# Refining a minibinder against a Burkholderiales cupin protein

The starting design is a helical minibinder of 78 residues, with no reliably predicted position on its target, the (S)-ureidoglycine aminohydrolase cupin domain-containing protein from Burkholderiales.

Target sequence: MYCGVWRCEPGHWRIAFGPHEHELFTVLTGRCRVHAASGGWQEAGPGEALYLPPGFEGSFEVLEALTKTYAIVDRG

Starting design: SEELEEALAQFRRMAKGDGPLFSEVVELLMNSGSKEEFMRKAMDAIRRHMAEDDEDMPYMLRQFKNLLVDMWEAYQAQ

Folding the sequences together gives this model.
């Protein structure tokens, strides 16, 4: 398991999680959207958290310069 | 192509304007004979350019891996 604080300027890129890879993150500042390959998206702003399950495929979009705390488990 | 230009721009932003790193990765993109060769060499270059005490290194490497796939696929498609 690893965790930290991450900063990122606006942008958008594909993400794909392994079969044993999880992420939980909480936004400190900024705003982001996580788009699912199956369709739809979830947005998070300050104080809001999102969970990305194993095998998740989609994209990560930074709408406003983002600072988030994250925890990742990868047991494969 | 627009897809390649977008992938390169996103890489440059994630690399925080590190010109030497960007140039090295673009050269690898053009000169690698396979996706495996490109991914391996580009990830090694990224590790060399990151500070050894960077708390975000594992997370950043994971994000760079995703961007490199985008770059390779966009380059092969044109």
């Amino acid at each position: 398991m690893y965790c930290g604080v991450w900063r990122c300027e606006p942008g958008h890129w594909r993400i794909a999680f392994g079969p044993h890879e999880h992420e939980l993150f909480t936004v400190l500042t900024g705003r982001c959207r996580v788009h699912a390959a199956s369709g739809g998206w979830q947005e998070a702003g300050p104080g809001e958290a999102l969970y990305l399950p194993p095998g998740f495929e989609g994209s990560f979009e930074v709408l406003e310069a983002l600072t988030k705390t994250y925890a990742i488990v990868d047991r494969g | 192509s627009e897809e390649l230009e977008e992938a390169l721009a996103q890489f440059r932003r994630m690399a925080k304007g590190d010109g030497p790193l960007f140039s090295e990765v673009v050269e690898l993109l053009m000169n690698s004979g396979s996706k495996e060769e490109f991914m391996r060499k580009a990830m090694d270059a990224i590790r060399r350019h990151m500070a050894e005490d960077d708390e975000d290194m594992p997370y950043m490497l994971r994000q760079f891996k995703n961007l490199l796939v985008d770059m390779w696929e966009a380059y092969q498609a044109q």

Every structure, and every gain, loss or tie in binding, is computed rather than measured. Each trial makes substitutions in the best binder so far, called the template, and is compared with it.

## Trial 1: arginine 62 to lysine

Arg62 lies on the binder's fourth helix, with no assignable contacts. With lysine, predicted affinity improves, and this variant becomes the template.

The binder now settles into place, with Lys62 against target Phe17 and Ile72 and salt-bridged to Glu21. Both side chains are positive, so lysine's slimmer shape may explain the gain.

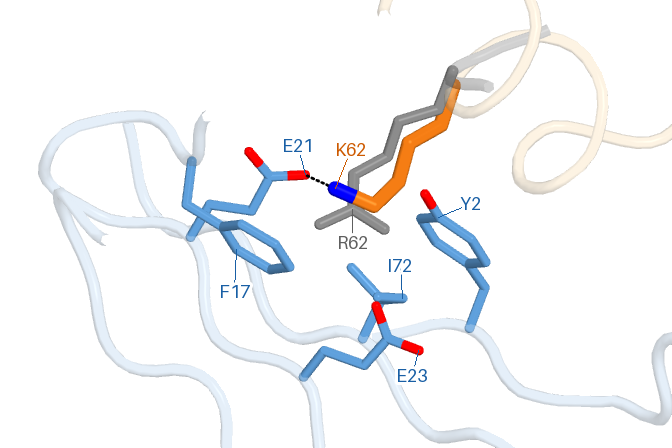
Arginine 62 (gray) to lysine (orange), with target Phe17, Glu21 and Ile72 (blue). The close-ups each come from a single predicted structure, whose polar contacts are dashed; the description keeps to bonds found in a majority of the models.

## Trial 2: lysine 62 to valine

Valine replaces the lysine that meets target Phe17, Ile72 and Glu21. The variant is predicted to associate far less readily, so Lys62 stays.

No dependable binding position remains. Short, uncharged valine presumably cannot reproduce lysine's reach or its salt bridge.

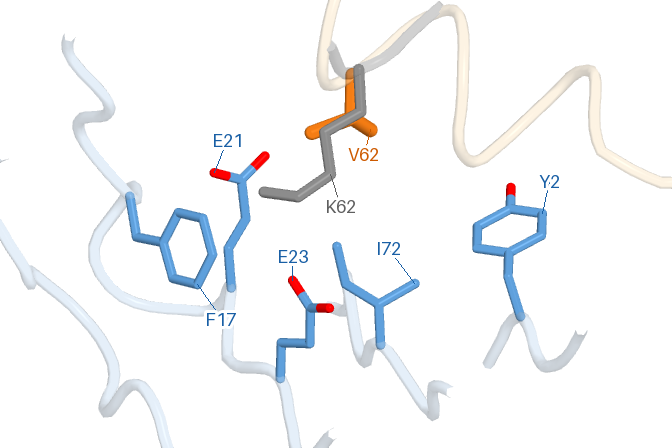
Lysine 62 to valine, with target Phe17, Glu21 and Ile72.

## Trial 3: methionine 60 to glutamine

Met60, on helix 4, rests against target Trp6. With glutamine, computed affinity goes up, and the substitution is kept.

Gln60 hydrogen-bonds to that tryptophan, while binder Met14 loses contact with it. A well-placed polar bond seems more useful here than nonpolar contact.

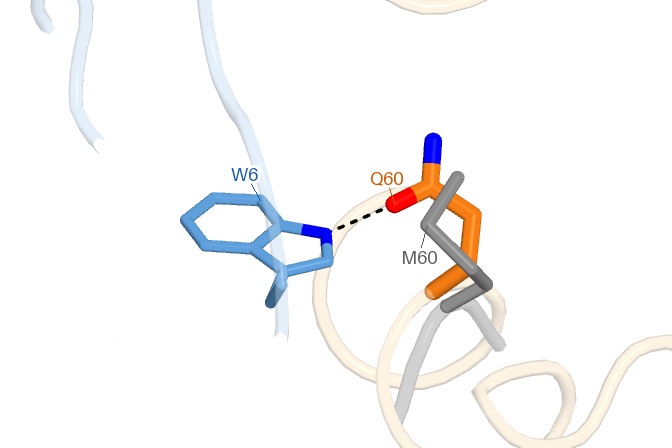
Methionine 60 to glutamine, with target Trp6.

## Trial 4: glutamine 60 to glutamate

The amide bonded to target Trp6 becomes an acid of similar shape. This is predicted to impair binding greatly, so Gln60 remains.

Glu60 only grazes Trp6. Binder Met14 regains its contact there, but Gln10 loses a backbone bond to target His12. The site may need a hydrogen-bond donor, which charged glutamate lacks.

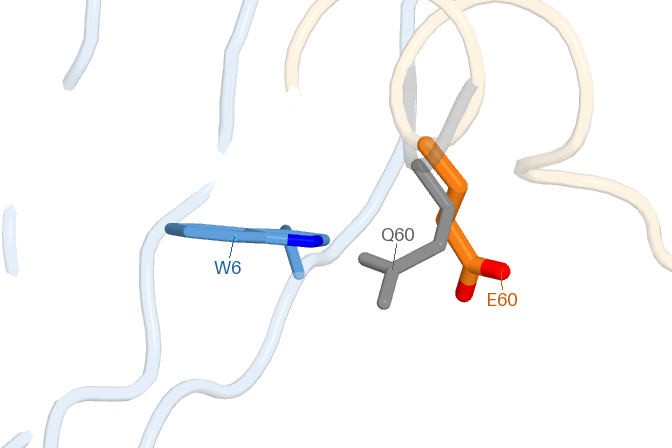
Glutamine 60 to glutamate, with target Trp6.

## Trial 5: glutamine 10 to threonine, glutamine 76 to alanine

Gln10, on helix 1, touches target Gly11 and Trp13 and bonds to the His12 backbone. Binder Gln76, on helix 4, has no lasting target contact. The pair hurts modelled binding and is dropped.

Thr10 reaches only Trp13, and binder Lys62 leaves target Phe17. Threonine may be too short for the backbone bond, although neither substitution is tested alone.

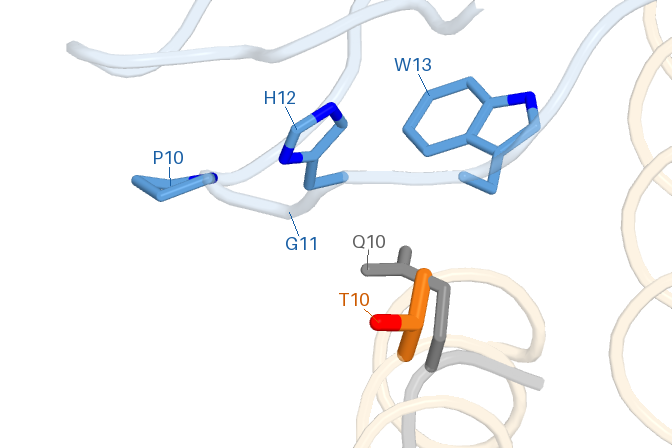
Glutamine 10 to threonine, with target Gly11, His12 and Trp13.

## Trial 6: arginine 13 to tyrosine

Arg13, on helix 1, brushes target Pro10 and Gly11. With tyrosine, predicted affinity is severely compromised, and the template stands.

Tyr13 lies against target Cys8 and Glu9, and binder Met14 and Asp70 gain tryptophan contacts. However, binder Gln10, Gln60 and Gln63 all lose hydrogen bonds, which probably outweighs the added packing.

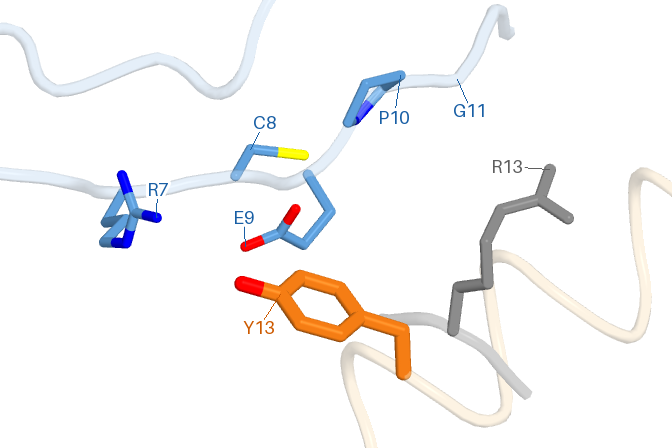
Arginine 13 to tyrosine, with target Cys8, Glu9, Pro10 and Gly11.

## Trial 7: tyrosine 59 to glutamine

Tyr59, on helix 4, nestles among target Tyr2, Trp6, Glu23, Lys68, Tyr70 and Ile72, hydrogen-bonding to Glu23 and Lys68. The glutamine variant is expected to bind far less readily and is discarded.

The binder can no longer be placed reliably. Glutamine can form hydrogen bonds, but probably cannot fill the space left by the ring.

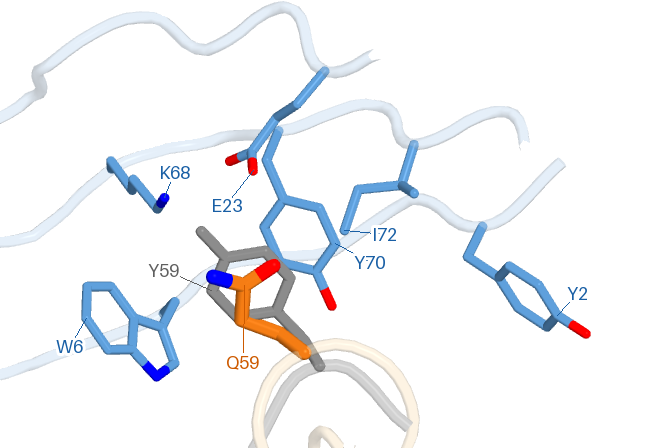
Tyrosine 59 to glutamine, with target Tyr2, Trp6, Glu23, Lys68, Tyr70 and Ile72.

## Trial 8: lysine 62 to phenylalanine

A ring replaces the lysine beside target Phe17, Ile72 and Glu21. Computed affinity goes down sharply, so lysine is retained.

No clear binding arrangement emerges. Phenylalanine might suit the nonpolar neighbours, but it is broader than lysine and offers Glu21 no countercharge.

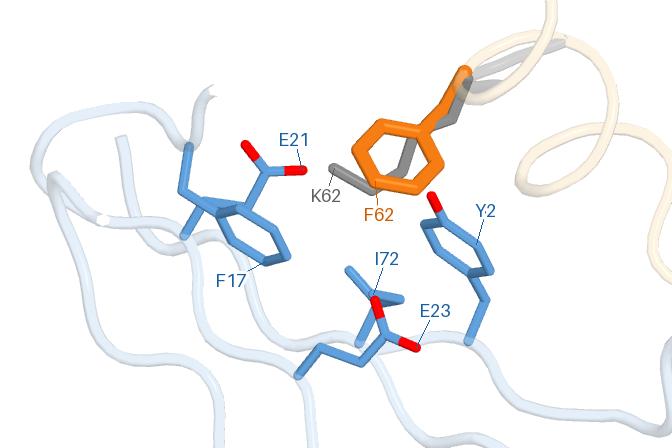
Lysine 62 to phenylalanine, overlaid on the template's pose, with target Phe17, Glu21 and Ile72.

## Trial 9: proline 58 to arginine, asparagine 66 to glycine

On helix 4, Pro58 touches target Tyr2, and Asn66 touches target Ile15. The pair is predicted to improve binding greatly, and both are carried forward.

Arg58 keeps the Tyr2 contact, while Gly66 skims target Arg14. Binder Val69 now meets Arg14, and the backbone of binder Glu55 bonds to target Tyr70. Glycine may allow a closer approach, and removing proline may free the nearby backbone, but their contributions cannot be separated.

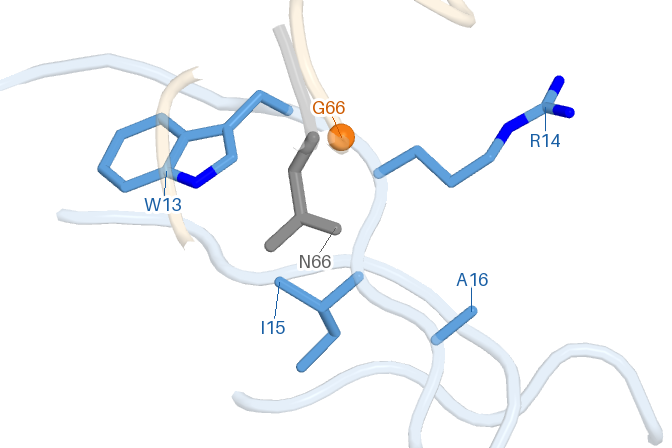
Asparagine 66 to glycine, with target Arg14 and Ile15.

## Trial 10: arginine 58 to lysine, leucine 67 to phenylalanine

Arg58 rests on target Tyr2, and Leu67, further along helix 4, on target Trp13. Together the substitutions badly hurt predicted binding, and neither is kept.

Both residues retain their partners, but the binder shifts. Its Gln10 leaves target Trp13, and its Glu55 loses the bond to target Tyr70. The bulkier phenylalanine is one possible cause.

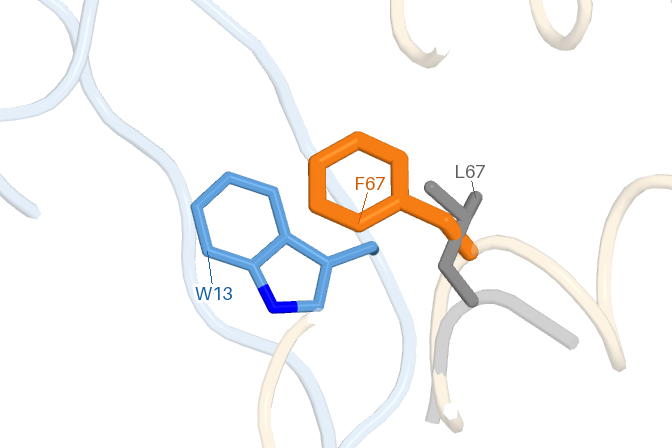
Leucine 67 to phenylalanine, with target Trp13.

## Trial 11: arginine 13 to tyrosine, lysine 62 to isoleucine

Arg13 grazes target Pro10 and Gly11, while Lys62 engages target Phe17, Ile72 and Glu21. Predicted affinity for the pair is reduced, leaving the template unchanged.

Tyr13 touches target Glu9 and bonds to its backbone, but Ile62 keeps only Phe17. Binder Met14 gains a contact, while Glu55, Tyr59 and Gln63 give up contacts. The missing salt bridge plausibly contributes to the decline.

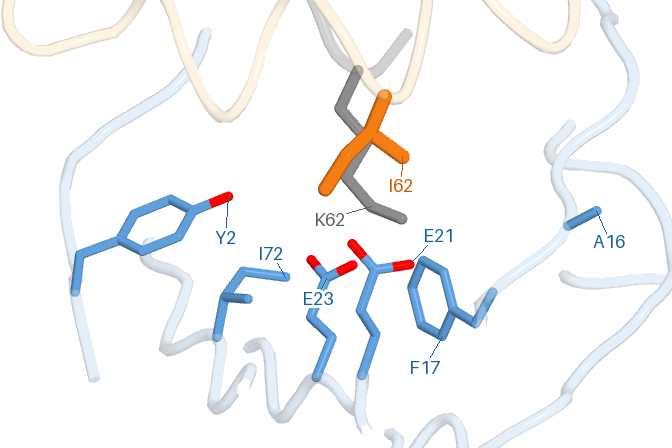
Lysine 62 to isoleucine, with target Phe17, Glu21 and Ile72.

## Trial 12: glutamine 63 to alanine

Gln63, on helix 4, lies against target Trp6 and Trp13 and hydrogen-bonds to the latter. The alanine variant is modelled as associating less readily, so glutamine stays.

Ala63 keeps only its packing with Trp13. Binder Asp56 loses its bond to target Tyr70, and Tyr59 leaves target Tyr2, suggesting that glutamine also steadies its neighbours.

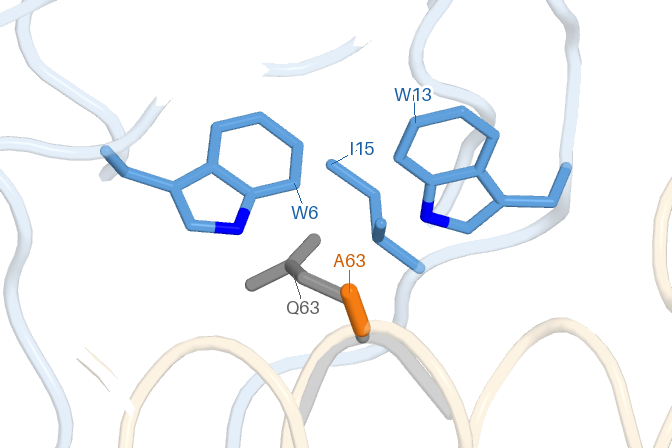
Glutamine 63 to alanine, with target Trp6 and Trp13.

## Trial 13: glycine 19 to glutamate, serine 23 to arginine, aspartate 56 to asparagine, valine 69 to isoleucine

Gly19 and Ser23, on helix 2, make no persistent target contact. Asp56, in a loop, bonds to target Tyr70 and the Val5 backbone, and Val69 touches target Arg14. Computed affinity goes up, and all four substitutions enter the template.

Asn56 preserves both bonds and adds packing against target Trp6 and Tyr70, although binder Glu55 loses its backbone bond. Ile69 still touches target Arg14, and the helix 2 positions remain unengaged. A neutral amide may suit the aromatic patch, but its effect is not isolated.

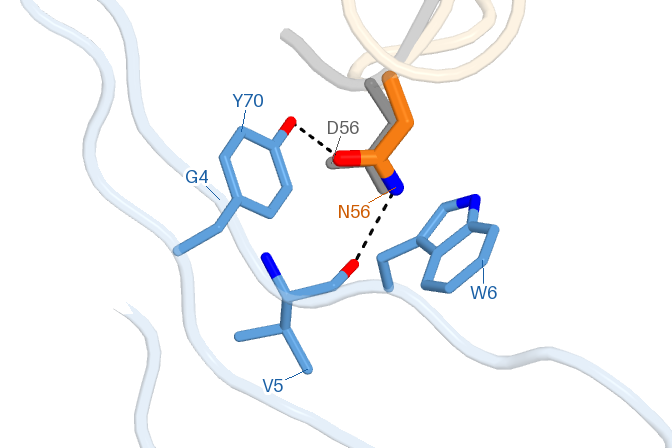
Aspartate 56 to asparagine, with target Val5, Trp6 and Tyr70.

## Trial 14: glutamate 73 to tyrosine

Glu73, on helix 4, forms a salt bridge with target Arg14. Tyrosine makes essentially no difference to predicted binding, and the template keeps glutamate.

Tyr73 hardly reaches Arg14. The bridge may be dispensable because binder Asp70 also pairs with that arginine.

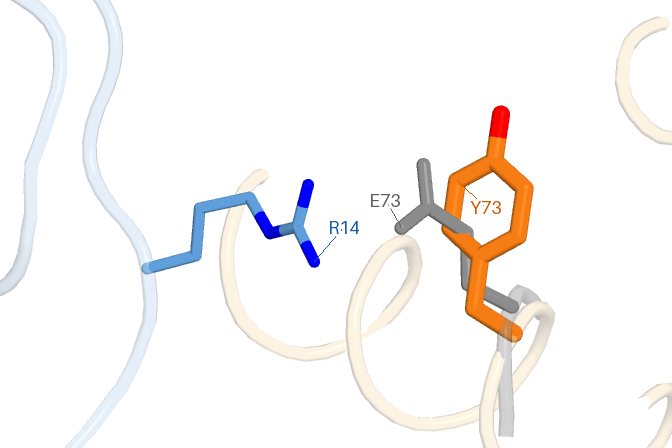
Glutamate 73 to tyrosine, with target Arg14.

## Trial 15: lysine 62 to histidine, glycine 66 to tyrosine

Lys62 meets target Phe17, Ile72 and Glu21, while Gly66 just brushes target Arg14. The pair greatly hurts modelled binding and is set aside.

His62 makes only a hydrogen bond to Glu21. Tyr66 spreads across target Trp13 through Ala16, and binder Asp70 gains packing with Arg14. However, binder Gln63 and Asn56 lose target Trp13 and Trp6, respectively. The added ring may wedge the helix away, compounding the lost salt bridge.

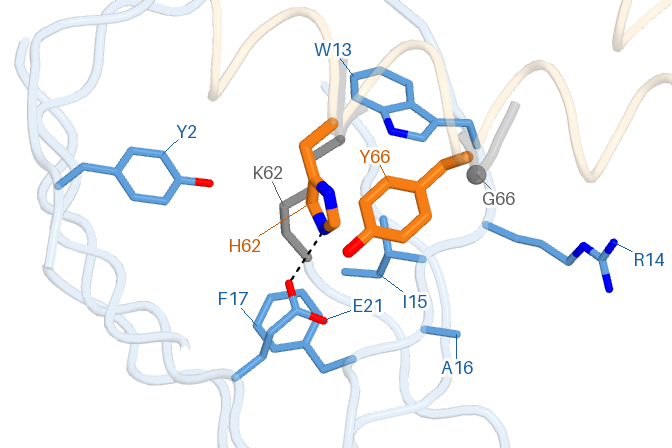
Glycine 66 to tyrosine and lysine 62 to histidine, with target Trp13 through Phe17 and Glu21.

## Trial 16: arginine 13 to lysine, arginine 58 to alanine, lysine 62 to glycine, aspartate 70 to arginine

Arg13 skims target Pro10 and Gly11, Arg58 touches target Tyr2, and Lys62 meets target Phe17, Ile72 and Glu21. Asp70, on helix 4, holds target Arg14 by a salt bridge and a backbone bond. Predicted affinity is severely compromised, and none of the substitutions is kept.

The binder's placement becomes uncertain. Losing lysine and putting a positive charge opposite Arg14 are both plausible causes.

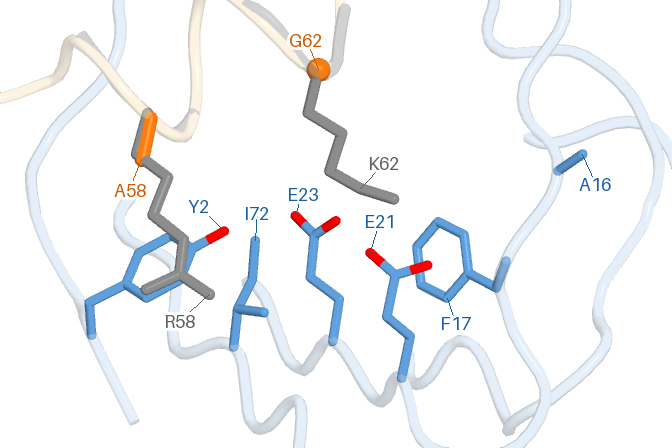
Lysine 62 to glycine and arginine 58 to alanine, with target Tyr2, Phe17, Glu21 and Ile72.

## The final design and what the target wants

The best design comes from trial 13, with a confidently modelled interface and far better predicted binding than the start. It carries Glu19, Arg23, Asn56, Arg58, Gln60, Lys62, Gly66 and Ile69.

Final sequence: SEELEEALAQFRRMAKGDEPLFREVVELLMNSGSKEEFMRKAMDAIRRHMAEDDENMRYQLKQFKGLLIDMWEAYQAQ

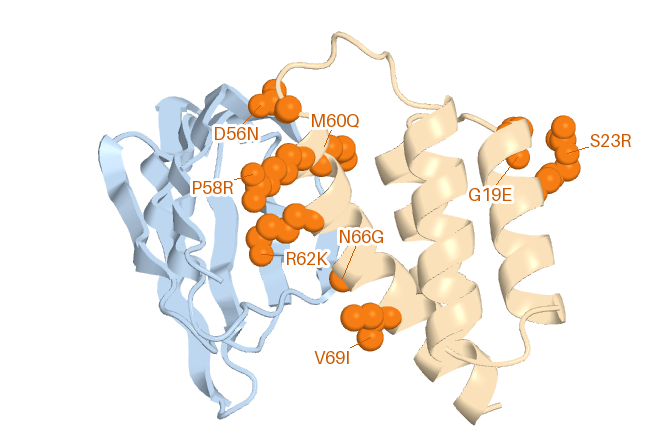
The final complex, with the target pale blue, the binder pale orange and the substituted side chains as orange spheres.

The predictions favor an interface built around binder helix 4. Position 59 calls for tyrosine's ring and its bonds to target Glu23 and Lys68. Position 62 calls for slender, positive lysine beside target Glu21. Glutamines at 10, 60 and 63 supply hydrogen bonds to the target's His12 backbone, Trp6 and Trp13, respectively.

Less certainly, because they were changed in combinations, the predictions favor binder Asn56, Arg58, a tiny residue at 66, leucine at 67 and an acid at 70 facing target Arg14. Binder Glu73 appears replaceable.

They disfavor replacing binder Tyr59 or Lys62, placing an acid at 60, shortening the interface glutamines, and adding aromatic bulk that gains contact at the expense of existing hydrogen bonds.